Substitutions in a minibinder against an agglutinin C-terminal domain-containing protein

The target was the agglutinin C-terminal domain-containing protein of a Dehalococcoidia bacterium.

Target sequence: MDEKETELVELQISYEGLMTGHGYTLTDPTYSALMRFLENDDTDKAEYIKGEYECAEFATNLCNRAEDKDIRCAYVSLRFPDGRGHAIVAFDTIDKGLTYIEPQYDDLVEIEIGKPFYQCIIPSGDYTYEKSDQDDTIEKVLVAW

Starting binder: RSYEERIEAAEELLERIEEFMEKNGEEDERLEDMYEVLEIILKFASLGGKFRRDFEVEVLSSR

Predicted complex (target, then binder):
Amino acid sequence: MDEKETELVELQISYEGLMTGHGYTLTDPTYSALMRFLENDDTDKAEYIKGEYECAEFATNLCNRAEDKDIRCAYVSLRFPDGRGHAIVAFDTIDKGLTYIEPQYDDLVEIEIGKPFYQCIIPSGDYTYEKSDQDDTIEKVLVAW
Amino acid sequence: RSYEERIEAAEELLERIEEFMEKNGEEDERLEDMYEVLEIILKFASLGGKFRRDFEVEVLSSR
């Protein structure tokens, strides 16, 4: 192993040390408890403000509100072509598994690598998601708990 | 380590990774993944993410 590889391994060890060794006090919900939480949370939704209150803010604030109620919530980063991205959330439900949510409207998302994001969102009401002006094909998903 | 100390450590590690990449020129896939995850964690913290107990990140891709 050369000197470059040794330095790289040391960085990786530091990274892993930063990420591990934690106890949880948050819990994972049932699917029905999750749906109840989301239903009650919608009454205080912030207004989308381009440049100031965007997808990352929606996702972060939903995570914070979930954690205030002792519900574990992941911040999820989606990657599109050309370095563009989008932020959503996820919950690991004990009865239906990992559930992705678009926090602006609390819609379910069925993530599929290689599929445009707007096609992955399942509208909960009488609306449809329009094709994005830019390519929103999902190339990578990072789930941060 | 406190949440704030972990965030400071994440910032420091990101700088170390940037320095390594500048020095060695070529990027490694492991470094790119670590860099991207640290950016996400720091973005979350900068927006007021306060209750994270772990920095567990899972990466899913078409590979």
């Amino acid at each position: 192993m050369d000197e470059k590889e040794t330095e790289l391994v040391e960085l990786q060890i530091s990274y892993e040390g930063l990420m591990t060794g934690h106890g949880y006090t948050l819990t994972d919900p049932t699917y029905s408890a999750l749906m109840r939480f989301l239903e009650n949370d919608d009454t205080d939704k912030a207004e989308y403000i381009k440049g100031e209150y965007e997808c990352a803010e929606f996702a972060t604030n939903l995570c914070n509100r979930a954690e205030d109620k002792d519900i574990r919530c992941a911040y999820v980063s989606l990657r599109f072509p050309d370095g563009r991205g989008h932020a959503i959330v996820a919950f690991d439900t004990i009865d239906k598994g990992l559930t992705y949510i678009e926090p602006q409207y609390d819609d379910l998302v069925e993530i599929e690598i290689g599929k445009p994001f707007y096609q992955c969102i399942i509208p909960s009401g009488d609306y449809t998601y329009e094709k994005s002006d830019q390519d929103d094909t999902i190339e990578k998903v990072l789930v941060a708990w | 380590r406190s949440y704030e100390e972990r965030i400071e450590a994440a910032e420091e590690l990101l700088e170390r990774i940037e320095e390594f990449m500048e020095k060695n020129g070529e990027e490694d896939e492991r470094l790119e993944d670590m860099y991207e995850v640290l950016e996400i964690i720091l973005k979350f913290a900068s927006l007021g993410g306060k209750f994270r107990r772990d920095f567990e990140v899972e990466v899913l891709s078409s590979r």

All structures and changes in binding were computed from modelled interfaces, not measured.

1. The R53Y/D54L/F55L mutant was predicted to bind about as well as the starting binder, which remained the reference. All three substitutions lay in the loop after the binder's second helix. Leucine at 54 lost aspartate's hydrogen bond to target H22, while L55 kept the contact with target M19 and added W145. Position 53 only grazed the target with either side chain.

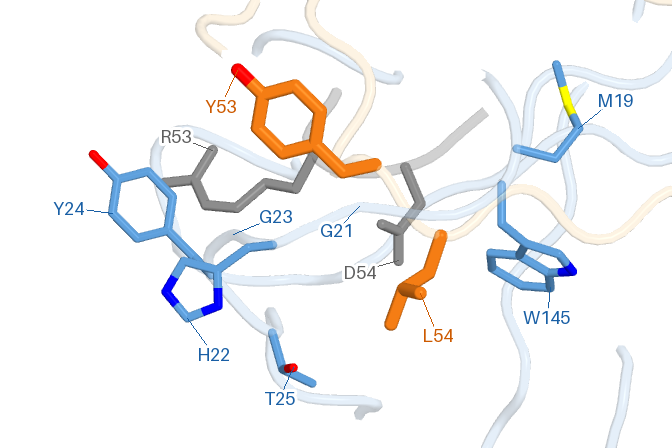
R53Y and D54L near target G21, H22, Y24 and W145, with old side chains in gray, new ones in orange and target residues in blue. Dashes in these pictures mark polar contacts in a single prediction; the text counts only contacts that most of the models share.

2. According to the prediction, R1M/M34I/G49S made the binder no better or worse at holding the target. In the second helix, isoleucine covered target Q12 and Y15 as methionine had, suggesting that either nonpolar shape would serve. Loop residue S49 gained a hydrogen bond to target N64, but binder R30 lost its salt bridge to target E5. Position 1 stayed peripheral.

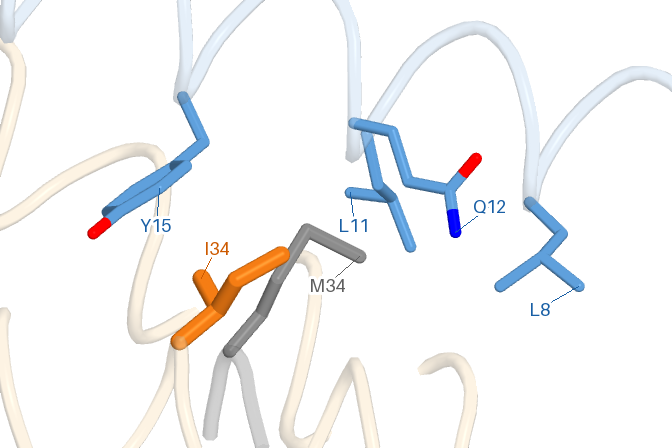
M34I beside target L8, L11, Q12 and Y15.

3. Against the reference, K43L/L47M/L60Y bound better in the model, and all three substitutions were carried forward. In the second helix, K43 had scarcely reached the target, whereas leucine rested on target A56 and T60; M47 stayed against target E57 and T60. On the binder's strand, Y60 kept the backbone hydrogen bond to target V141 and extended its packing to V143. Added nonpolar burial was a plausible cause, though no substitution was tested alone.

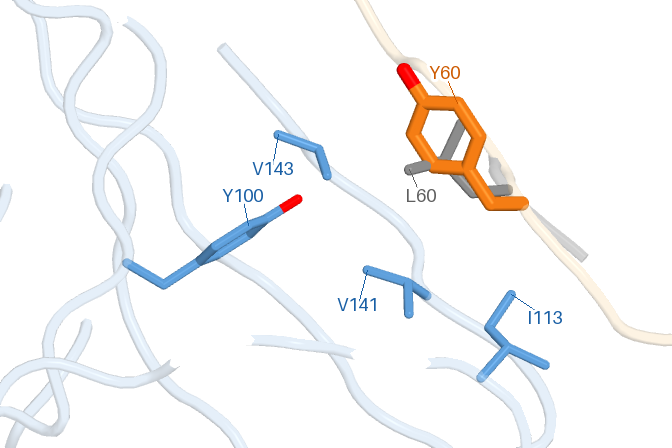
L60Y among target Y100, I113, V141 and V143.

4. The model suggested that R6A/I40H/E58K left affinity lower than before. Alanine in the first helix gave up arginine's packing and hydrogen bond with target L18. In the second helix, H40 touched more of the target strand around Y75 and bonded to its backbone, but burying a polar ring may have cost more than this repaid. K58 preserved the backbone pairing with target V143.

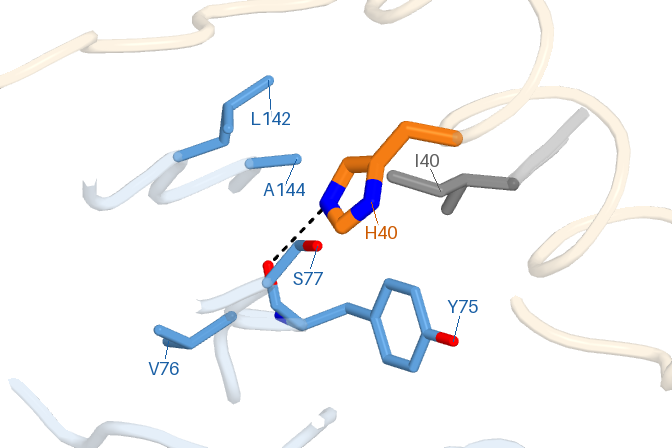
I40H against target Y75, V76 and S77.

5. V37I/L43V/K50Y was computed to be an affinity-reducing change. V37, in the second helix, had touched target Y15, M19 and L142; the larger isoleucine retained only Y15. Valine at 43 kept target T60 but lost A56, probably for lack of reach. In the loop, Y50 found no lasting partner where lysine had brushed target E67.

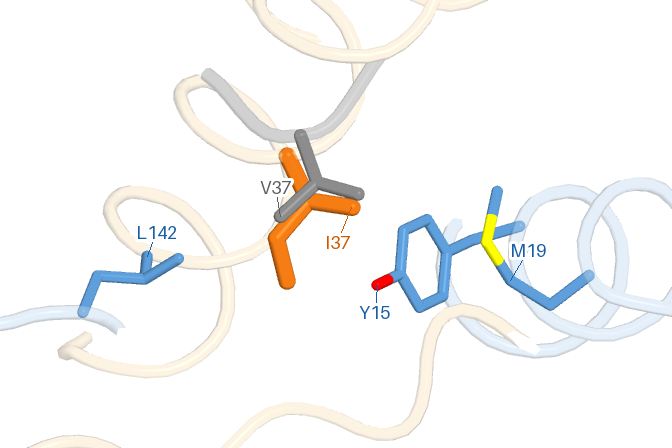
V37I near target Y15, M19 and L142.

6. The L13F/I40L/D54R mutant was predicted to bind the target worse. F13, in the first helix, met the same target residues as leucine, and L40 added target S77 and L142 to Y75. R54 lay against target G21 but lost aspartate's hydrogen bond to that backbone and its contact with T20. Binder I17 also left target L11. With gains and losses so mixed, the contacts did not identify a cause.

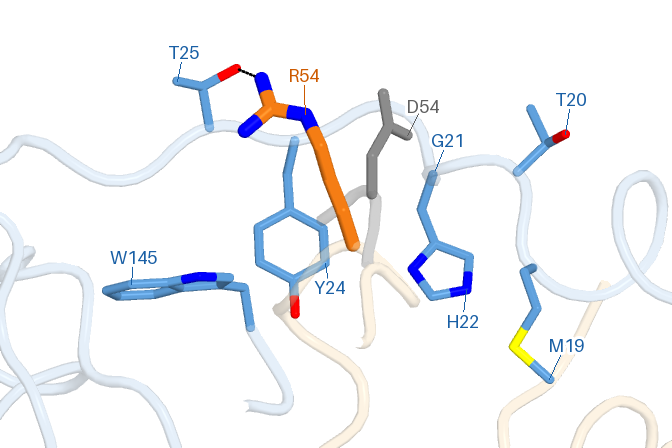
D54R beside target T20, G21 and H22.

7. By the prediction, D33Y/E58D/S61G neither strengthened nor weakened the binder's hold. Position 33, in the second helix, traded a salt bridge with target K140 for packing on target Y15, and G61 largely withdrew from K140. D58 maintained the pairing with target V143, as expected of a hydrogen bond made by the main chain.

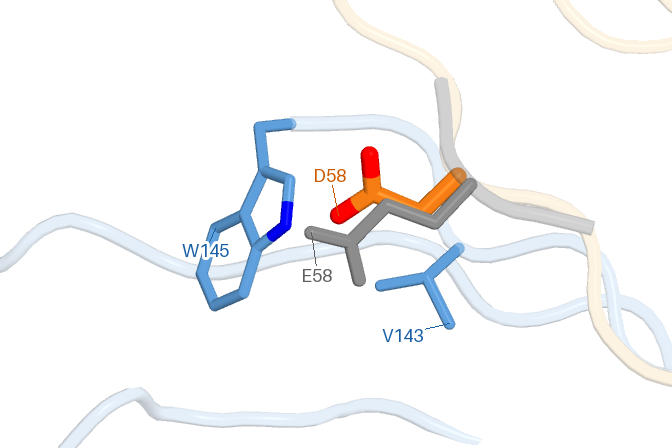
E58D near target V143 and W145.

8. Relative to the reference, R1Y/R6Q/R53H bound worse in the model. Y1 made no persistent contact, and Q6 lost arginine's hold on target L18. R53 had lain against target L26 and hydrogen-bonded to the backbone of C73; the shorter histidine met G21 instead. Neighbouring binder R52 changed partners too, so a rearranged loop may have contributed.

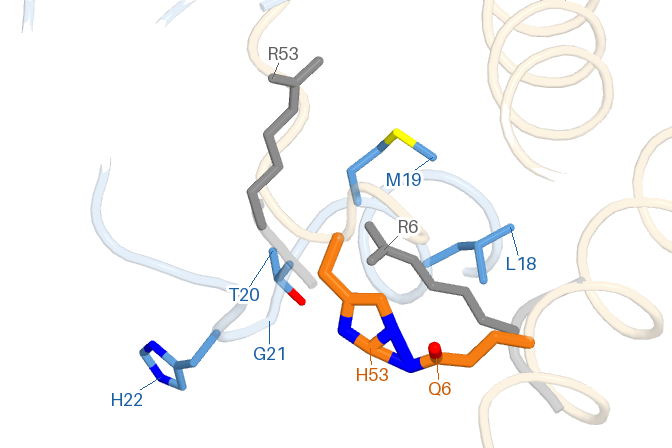
R53H and R6Q near target L18, G21 and H22, with the old binder laid onto the new pose.

9. The model indicated that R6L/V37A/D54E left affinity where it was. L6 only brushed target L18, and A37 lost target M19 and L142. E54 exchanged its contacts at target T20 and G21 for a salt bridge with R72, while binder I40 gained target S77 and L142. These gains may have offset the losses; evidently, giving up R6 did not always lower predicted affinity.

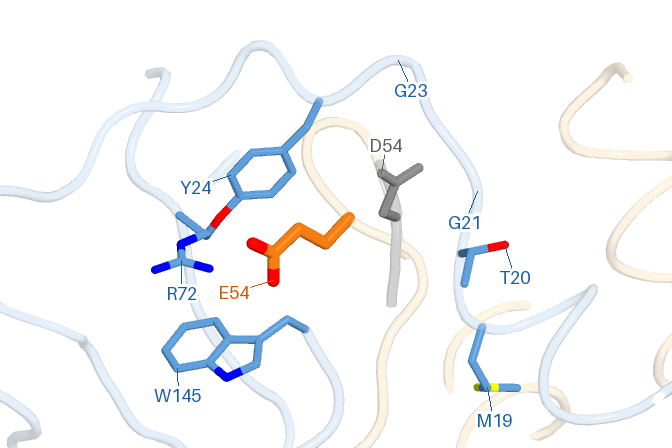
D54E near target T20, G21 and R72.

10. R30H/E36A/F55M was an affinity-neutral change in the calculation. In the second helix, H30 gained a hydrogen bond to target Q12, while A36 lost both the hydrogen bond to target S77 and the salt bridge to R79. M55 kept a backbone bond to target M19 but lost the ring's packing on M19 and W145. The lost contacts were either of modest value or compensated.

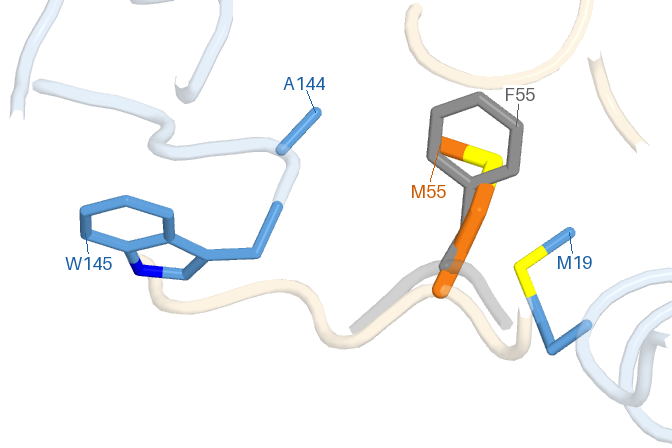
F55M beside target M19, A144 and W145.

11. The A9I/R16E/L43V mutant was predicted to bind worse. In the first helix, I9 gained contact with target L18, but E16 lost arginine's packing on target L11 and hydrogen bond to S14. It also brought a negative charge near an acidic target helix. V43 again failed to reach target A56, reinforcing, without proving, a preference for leucine.

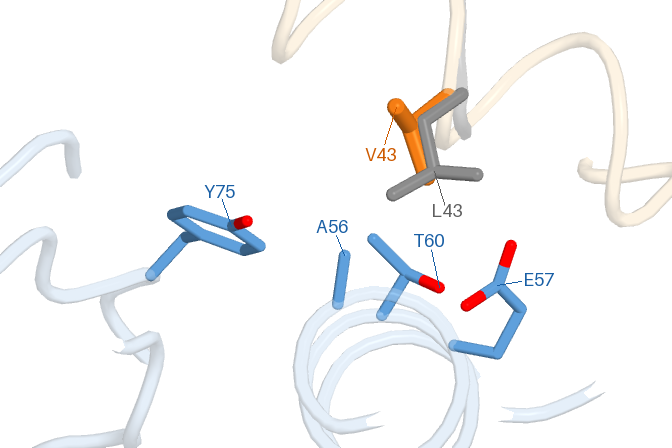
L43V facing target A56, E57, T60 and Y75.

12. According to the prediction, L13I/L38P/R52Q made the binder worse at holding the target. I13 kept target S14 and L18 but lost L11 and Y15. P38 moved closer to target Y15 and L18, yet proline lacks an amide hydrogen and probably strained the second helix. In the loop, position 52 shifted its backbone bonding from target H22 and Y24 to G23.

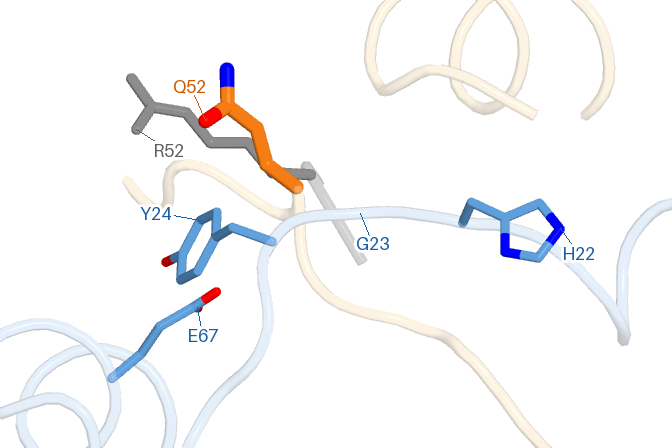
R52Q near target H22, G23, Y24 and E67.

13. Compared with the reference, G49S/F55W/E58K bound better in the model and became the new reference. S49 hydrogen-bonded to target N64. W55 packed against target M19 and A144, giving up W145 and a backbone bond to M19, while K58 kept its pairing with target V143. G49S had already appeared in a neutral mutant and E58K in an unfavourable one, so the larger indole was a plausible contributor, although it was not isolated.

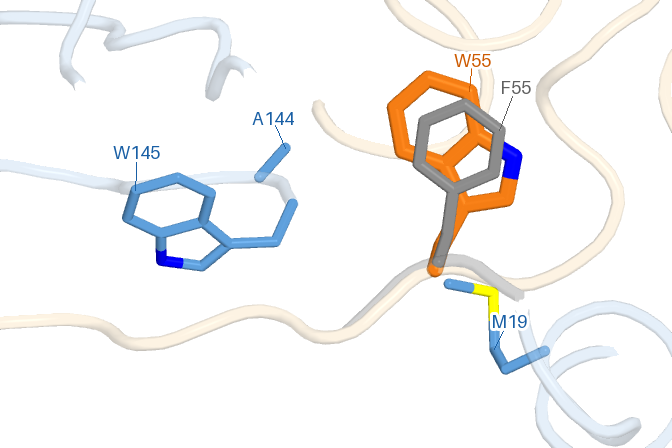
F55W against target M19, A144 and W145.

14. The model suggested that I40M/R53W/W55Y left affinity far lower than before. M40 kept target Y75 and added A144, whereas Y55 lost A144 and retained only M19. W53 lay on target L18, where arginine had met Y24. The bulky new ring may have displaced the loop, but these few contact changes did not account for so large a loss.

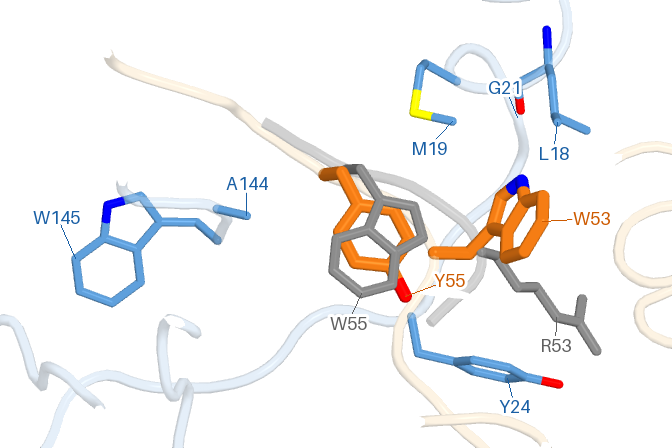
R53W and W55Y near target L18, M19, Y24 and A144.

15. E27D/F51G/D54S was computed to be an affinity-enhancing change and was carried forward. Position 27, between the helices, made no lasting contact with either side chain. G51 surrendered the ring's packing on target Y24 and E67, while S54 lay against Y24 and formed a backbone hydrogen bond to target H22. Binder R6 also engaged H22. Smaller residues may have let the loop settle, with binder R52 now bonded to target T25, E67 and D70.

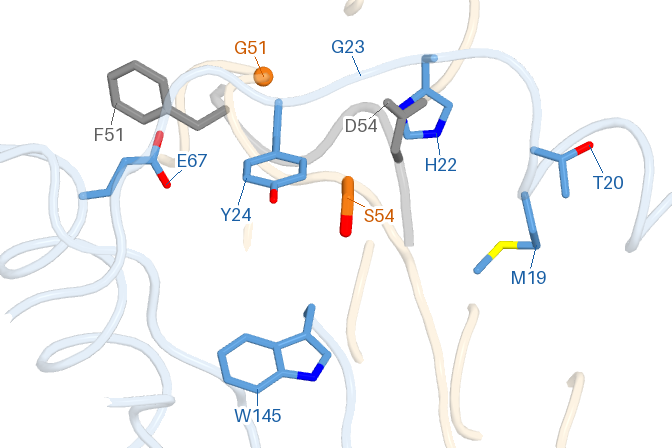
D54S and F51G near target H22, Y24 and E67.

16. The R1M/R30N/R52K mutant was predicted to bind about as well as the reference and was not retained. M1 stayed clear of the target, and N30 gained a hydrogen bond to target Q12. K52 lost arginine's hydrogen bonds to target T25 but preserved the packing on L26, the bond to the E67 backbone and the salt bridge with D70. A long cationic side chain appeared sufficient here.

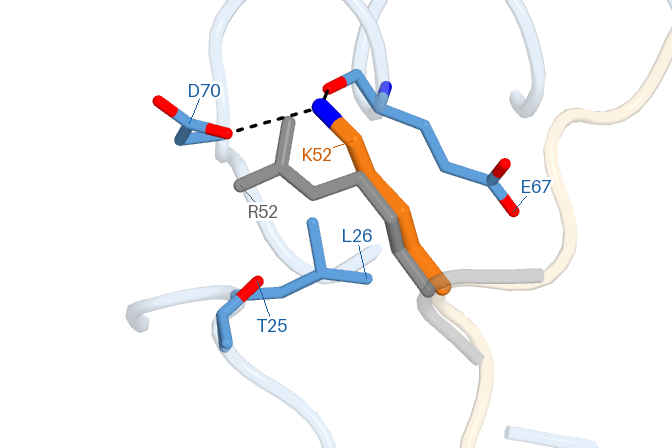
R52K among target T25, L26, E67 and D70.

The best design was mutant 15, which was predicted to bind far better than the starting binder, with a confidently modelled interface.

Final binder: RSYEERIEAAEELLERIEEFMEKNGEDDERLEDMYEVLEIILLFASMGSKGRRSWEVKVYSSR

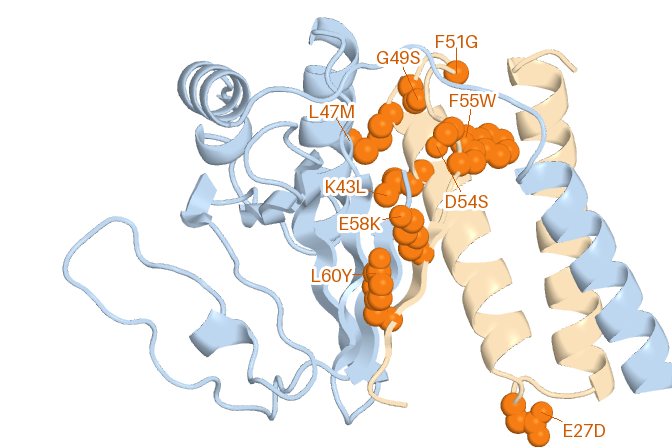
The final complex, with the target in pale blue, the binder in pale orange and side chains that differ from the start as orange spheres.

The predictions favoured a largely nonpolar helical face. Binder L13, I17, F20, L31 and M34 covered the target helix from K4 to Y15, with R16 bonded to target S14. Binder V37, I40, I41 and F44 met the surface formed by target Y15, M19, Y75 and L142, while L43 and M47 covered target A56, E57 and T60. Several of these positions, including F20 and F44, were never varied, so their importance rested on contacts alone.

In the binder's loop, the favoured combination was small residues at 49, 51 and 54, arginine or lysine at 52 facing target D70, arginine at 53, and tryptophan at 55 against target M19. The following strand paired with the target's last strand through its backbone, accepting either charge at 58 and placing tyrosine at 60 against target V141. The salt bridges from binder D33 and E36 could each be lost without a net predicted penalty.

The predictions disfavoured mutants that shortened L43 to valine, replaced I40, reversed the charge at 16, put proline in the second helix, or combined W53 with Y55. Because every mutant carried several substitutions, these preferences remained inferences from combinations.